# Minibinder design against 7-cyano-7-deazaguanine synthase

The target is 7-cyano-7-deazaguanine synthase from Flavobacteriales.

Target sequence: MKDYVLILASGGIDSTACIQFYKNLDFNIETLFIDYGQVSKYQELKAVKLITDFYNIKLRVIKINITKKEIGEITGRNAFFIFTALMSFYNDRGLIALGIHYGTSYYDCSTDFVNNVQKIIDKYSGETIKISAPFIKFNKKEIYEYCSLEKVPIHLCYSCELGKKQPCGQCLTCKDLELIYASTNK

Starting binder: MDKEKIKELVQKGEYKKAEKLVKKNPYDKEAIKEFIKNAILSLYKAAGGKKPQEDISEGAKFIFLMYKRFKLDSKDVNEALREALEEAKKEQ

Modelled complex:
């Protein structure tokens, strides 16, 4: 019986790389997309559907109405994602996986954050449900290189934080991708 | 340097120490594929372990650096992956 992982899928490159990582390890993969009212939710969901069809894996969607400013850093977002995944975790054991990496400098993308949240989860689960962030030691360029090597379908991904049909060129994510494309596509 | 020591470090999940030794030593392609196989097996087992986040992230970084440093193609790594998963099934 294959090991189980529930992957928090945003439709972006980082979460899609995470899908490929566990596909290579022959895991039983489910994905969870959370619509919490983010401006990019429609484009993100469209991308997640294309990506999960490509990998032939199950997608679950949870909608939670939050009346809050939705651009940029949102306090508690990755903790919110992890506990939402925990509440919807159907197996008695397995992984909750994120595509977080160190290049963002946010607390909820750090090893300290993961370790602290894990301690809380262990009290609820009896130590059978673990957080996994395979790329937490990677910077953004390294994740892109991983995706190129593994032939991750980055053309299906959506990364713009403003929710535009075309990348806005203004958000941090779009600027990061422009720099990566310039260094790799020359 | 000592190929046996590097294998032991990888099997123990001490990937930072293993990386330092690999960087200092010339290795042929077959030895590198064996290190990848052991790292993949360790990652697979770590998912059921006590500290999967640290073990998985360090192992993923080690494998990625081995890819880049030695310019391995995906065929070699996929072969190592299949061998590691078959070995893990025998232990179940």

Every structure and binding outcome here comes from computation, not from experimental measurement.

## Helix 4 and its neighbouring loops

E58V+L72E is predicted to diminish binding sharply relative to the starting design, which remains the incumbent. In helix 4 of the binder, E58 forms a salt bridge with target K137, which valine cannot keep. Binder L72, in a loop, only grazes target L149, and glutamate puts a charge near that hydrophobic side chain. The variant yields no reliable model of the complex, and neither substitution can be singled out.

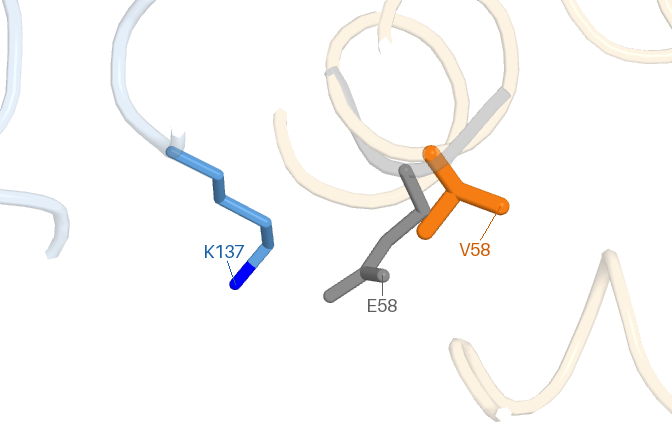
Binder substitution E58V beside target K137, with the old side chain in gray, the new one in orange and the target residue in blue. Only one of the repeated predictions is pictured each time, with dashes for its possible hydrogen bonds; some don't hold up in repeat predictions, and the text doesn't count them.

F64R+L85V is disfavored by the calculation and is dropped. Binder F64, in helix 4, lies against target F138, E142, E145 and Y146. Arginine forms salt bridges with both glutamates and reaches target L149, but gives up the aromatic neighbours. In helix 5, valine at 85 keeps leucine's contact with target L25. Charge pairing may be a poor exchange for aromatic packing, though the smaller valine could also contribute.

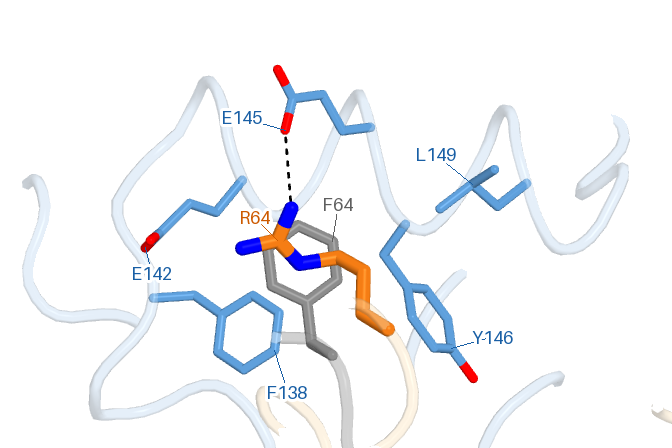
Binder substitution F64R among target F138, E142, E145, Y146 and L149.

P52V is expected to reduce affinity greatly, so proline stays. Binder P52 sits in the loop before helix 4 and has no lasting contact with the target. Valine reaches target K130, and binder Q53 gains a hydrogen bond to the backbone of target A133, while binder A47 leaves target F27. These contacts hardly explain so large a loss; proline's rigidity may help shape the loop.

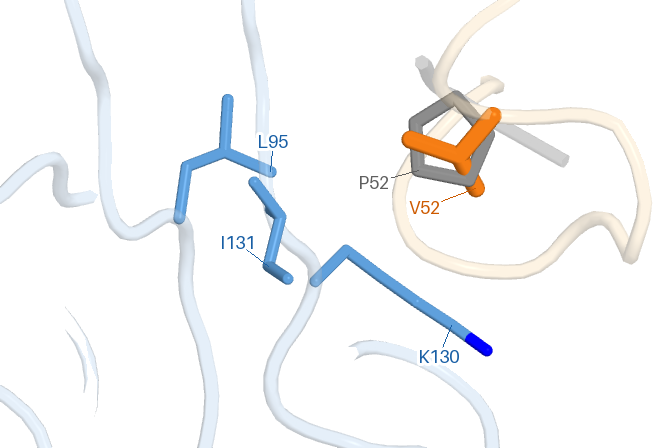
Binder substitution P52V near target L95, K130 and I131.

With S57F+F64N, the binder is far less likely to bind, by the model, and the incumbent stands. The small binder S57, in helix 4, rests against target P134, where phenylalanine may not fit. Asparagine at 64 removes the ring that meets target F138 and Y146. Either could be harmful, and no dependable pose emerges to separate them.

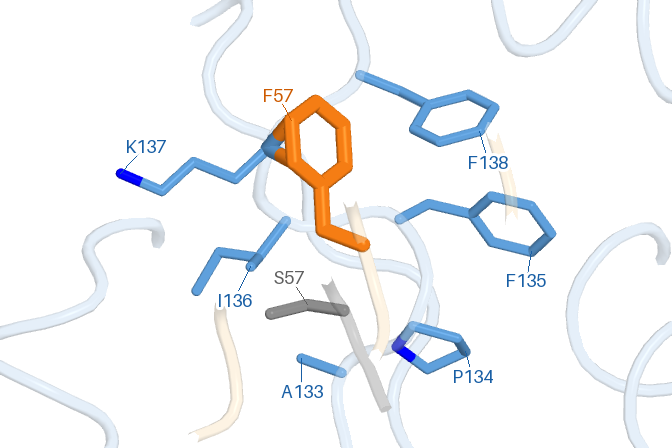
Binder substitution S57F beside the target loop from A133 to F138.

A47P+Q53N is predicted to be tolerated, with no clear gain, and is not carried forward. In helix 3, proline loses the contact that binder A47 makes with target F27. At loop position 53, glutamine brushes target I131 and S132, whereas asparagine brushes L95 and K130. The binder shifts, its L43 leaving target F21 while its K50 gains a hydrogen bond to target N115 and its Y67 meets target E150. Gains and losses may roughly cancel.

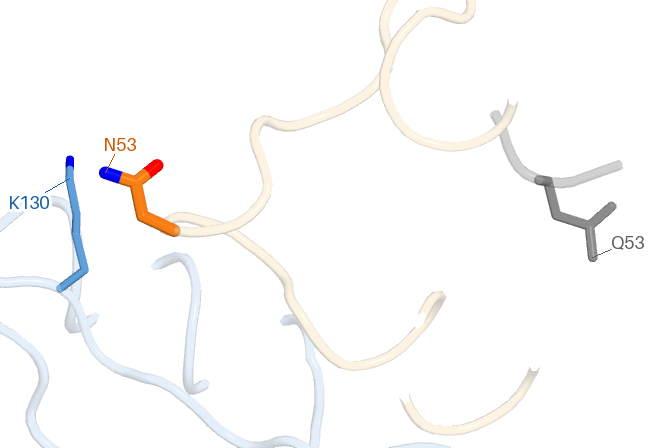
Binder substitution Q53N near target K130, with the old binder overlaid on the new pose.

## Position 77 and the face of helix 4

R69K+V77L is predicted to boost binding and becomes the incumbent. Neither arginine nor lysine at binder position 69, in helix 4, holds a contact with the target. In helix 5, V77 also makes none, but the longer leucine reaches target L149 and E150. Binder Y44 additionally settles against target L25. The added nonpolar reach is a plausible cause, although this variant does not separate the substitutions.

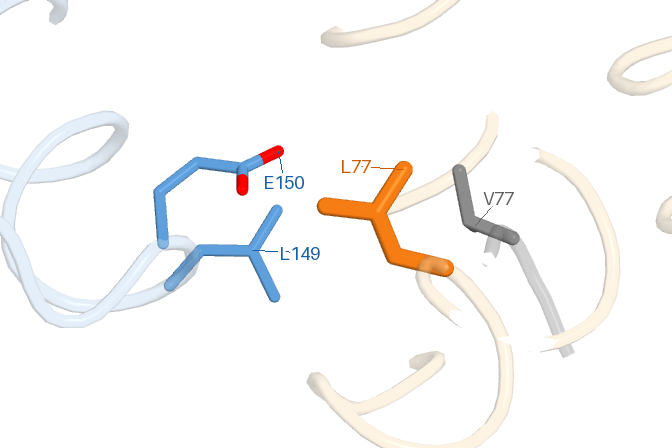
Binder substitution V77L beside target L149 and E150.

L77A, made on the new incumbent, is predicted to be damaging, and leucine is retained. Alanine no longer reaches target L149 or E150. The binder also shifts, so that its helix 3 residues L43, Y44 and A47 lose target F21, L25 and F27, respectively. This isolates a benefit of leucine over alanine and suggests that position 77 helps set how the whole binder sits.

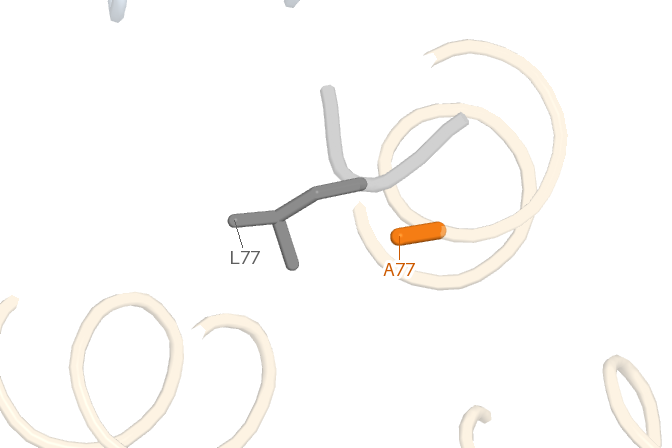
Binder substitution L77A, with the old binder overlaid on the new pose and no target residue close enough to draw.

The calculation strongly disfavors I56F+L77V, which is discarded. Binder I56, in helix 4, fits against target F21 and P134. Phenylalanine keeps both and adds target Y22, L25, F27 and L95, while valine at 77 loses target L149 and E150. The pose moves, and the same helix 3 contacts disappear as with L77A. The ring may displace helix 3, but shortening residue 77 could do so too.

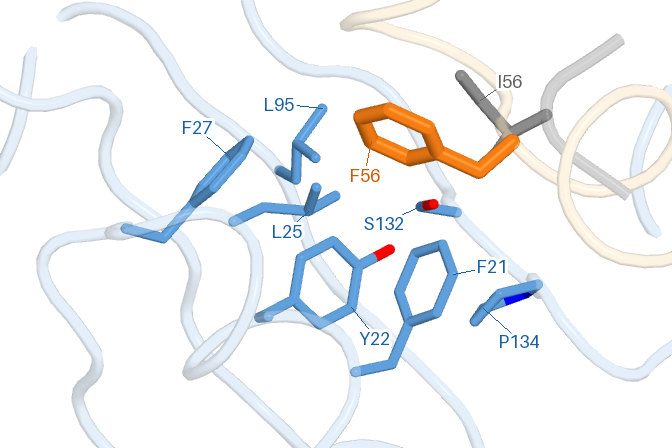
Binder substitution I56F among target F21, Y22, L25, F27, L95, S132 and P134.

K61D+F64I is expected to reduce affinity severely and is also set aside. Binder K61, in helix 4, lies on target F138, donates a hydrogen bond to the backbone of target K137 and pairs with target E142. Aspartate gives up these interactions and pairs with the K137 side chain instead. Isoleucine at 64 keeps target F138 but trades E142, E145 and Y146 for F21, P134 and F135. Binder I56 and S57 both leave target P134, suggesting that the substitutions together unseat helix 4.

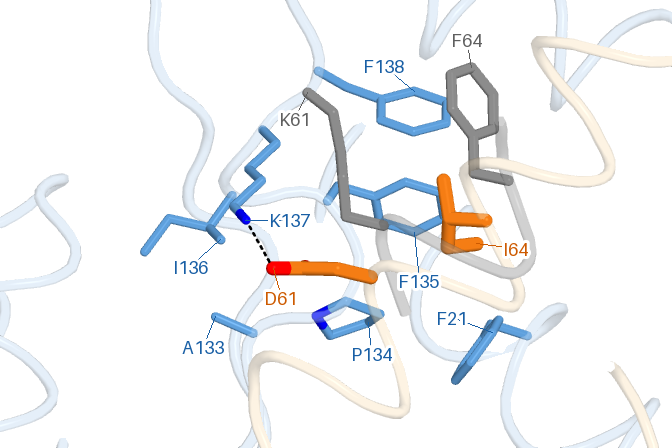
Binder substitutions K61D and F64I near target F21 and A133 to F138, with the old binder overlaid on the new pose.

## Helix 5 along target N24 and L25

L81Q leaves predicted binding essentially unchanged, so the incumbent keeps leucine. Binder L81, in helix 5, rests against target N24. Glutamine preserves that contact and adds a hydrogen bond to target E150. A polar side chain seems acceptable among these polar neighbours, though the new bond may only replace bonds to water.

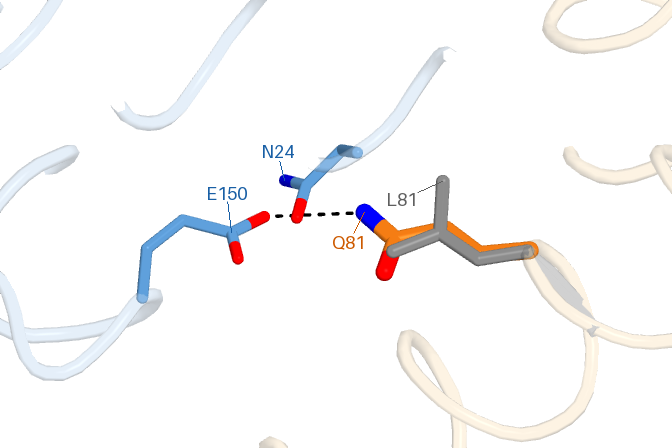
Binder substitution L81Q with target N24 and E150.

For L85M, the model finds binding about as likely as before, and the substitution is not adopted. In the incumbent, binder L85 touches target L25 and D26 from helix 5. Methionine keeps only L25. A nonpolar side chain of similar size appears sufficient, with the D26 contact contributing little.

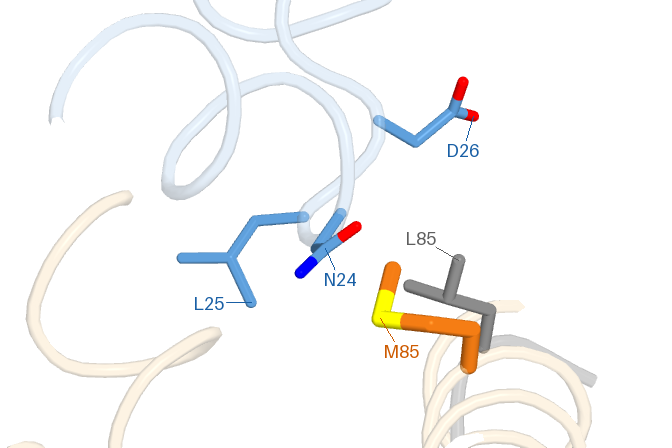
Binder substitution L85M beside target N24, L25 and D26.

K68Y+L81M is predicted to be highly damaging, leaving the incumbent in place. Tyrosine removes the salt bridge between binder K68, in helix 4, and target E145. Methionine replaces the leucine against target N24, and the complex cannot be modelled with confidence. Since position 81 accepts glutamine, suspicion falls more on the lost charge or added bulk at 68, but neither substitution is tested alone.

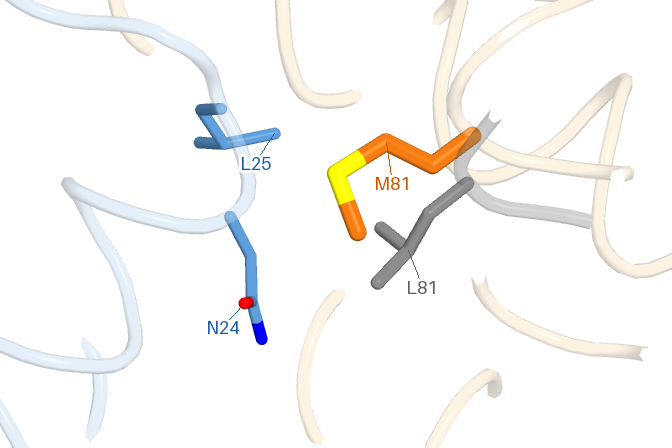
Binder substitution L81M near target N24 and L25.

## Around the junction of helices 3 and 4

Q53D is predicted to diminish binding and is rejected. Binder Q53 only skims target K130 from its loop, and the shorter aspartate forms no salt bridge with that lysine or any other stable contact. Farther away, binder L77 loses target E150 and binder L81 loses target N24. The local contacts do not explain the result. Asparagine is tolerated here alongside A47P, so charge may matter more than length.

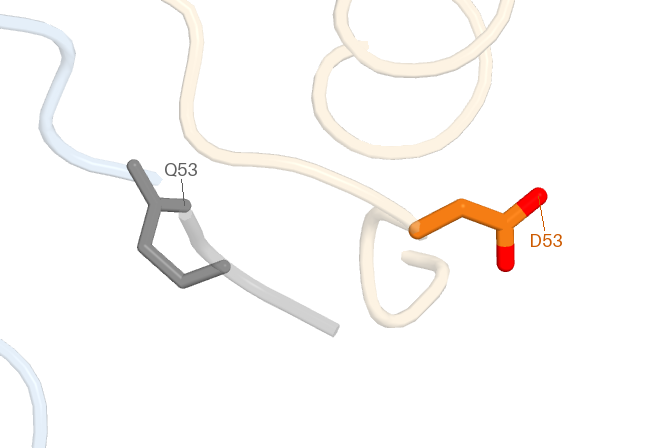
Binder substitution Q53D, with the old binder overlaid on the new pose and no target residue near enough to show.

I56Y makes the design less likely to bind, by the model, and isoleucine stays. Tyrosine keeps target F21 and reaches L25, F27 and L95, but loses P134. The binder shifts, separating its L43 from target F21, its Y44 from target L25 and its L77 from target E150. With the substitution isolated, an aromatic ring at 56 appears to gain local contacts at the expense of the overall fit, consistent with the phenylalanine variant.

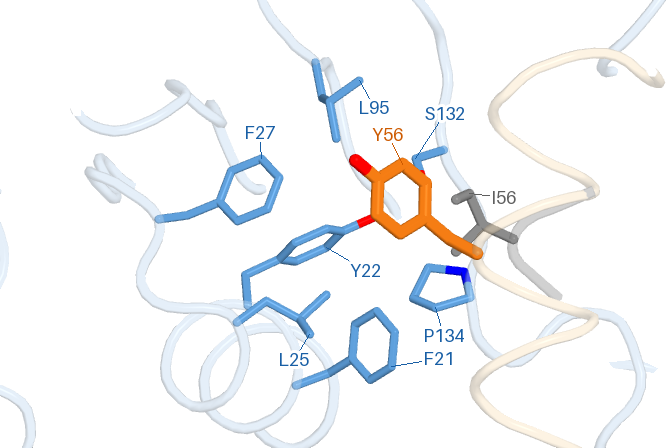
Binder substitution I56Y among target F21, Y22, L25, F27, L95, S132 and P134.

G48D is disfavored by the calculation, so glycine is kept. Binder G48, in helix 3, lies just within reach of target D3 and F27. Aspartate makes no persistent contact, and binder L77 loses target E150. Repulsion from target D3, or a backbone shape that suits glycine, could be responsible, but the contacts establish neither.

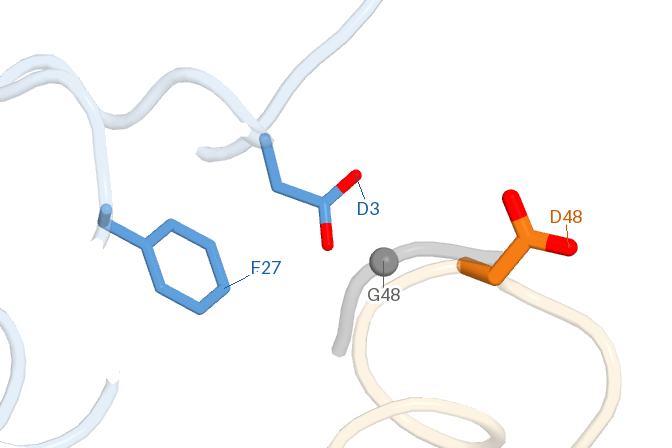
Binder substitution G48D near target D3 and F27.

## Helix 4 at target L149 and E150

Y67R is expected to enhance affinity and becomes the incumbent. Binder Y67, in helix 4, leans on target L149. Arginine preserves that packing, adds a hydrogen bond to the L149 backbone and forms a salt bridge with target E150. Its long aliphatic stem and charged tip appear well matched to a leucine beside a glutamate. The predicted gain comes even though binder Y44 loses target L25 and binder L77 loses target E150.

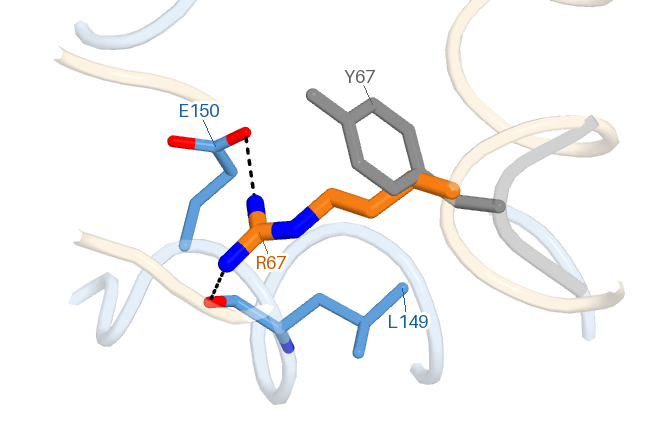
Binder substitution Y67R beside target L149 and E150.

## The overall interface

The best design carries Y67R+R69K+V77L. It has a confidently modelled interface and is predicted to bind far better than the starting design.

Final binder: MDKEKIKELVQKGEYKKAEKLVKKNPYDKEAIKEFIKNAILSLYKAAGGKKPQEDISEGAKFIFLMRKKFKLDSKDLNEALREALEEAKKEQ

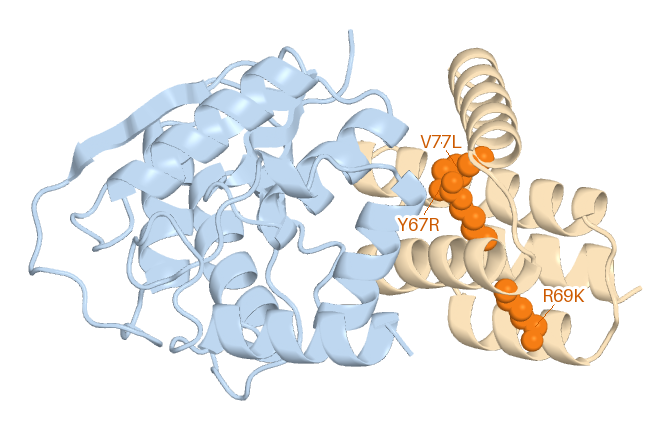
The whole final complex, with the target in pale blue, the binder in pale orange and side chains that differ from the start as orange spheres.

The predictions favor an interface built on binder helix 4, with nonpolar packing beside complementary charges. Binder I56 and A60 cover target F21, P134 and F138, and isoleucine suits position 56 better than an aromatic ring. The small S57 hydrogen bonds to the target backbone at P134, I136 and K137, while F64 lies against target F138 and Y146. Every variant replacing S57 or F64 fares worse in the model, though each carries another substitution.

Around this core, the calculation favors positive binder residues facing the target's acidic helix: K61 with E142, R67 with E150 and K68 with E145. Binder D55 and E58 pair with target K137, and binder K50 with target D3. Of these pairings, only the one at 67 is tested by a single substitution.

On the flanks, binder L43, A47, L81 and L85 meet target F21, F27, N24 and L25, respectively. Glutamine at 81 and methionine at 85 are predicted to be tolerated. Leucine is preferred to alanine at 77, although it is not among the main contacts of the final model.

The predictions favor keeping binder P52 and G48 and avoiding aspartate at 48 or 53, even though the original residues there touch the target little. They also argue against adding bulk or salt bridges at the cost of the existing fit of helix 4.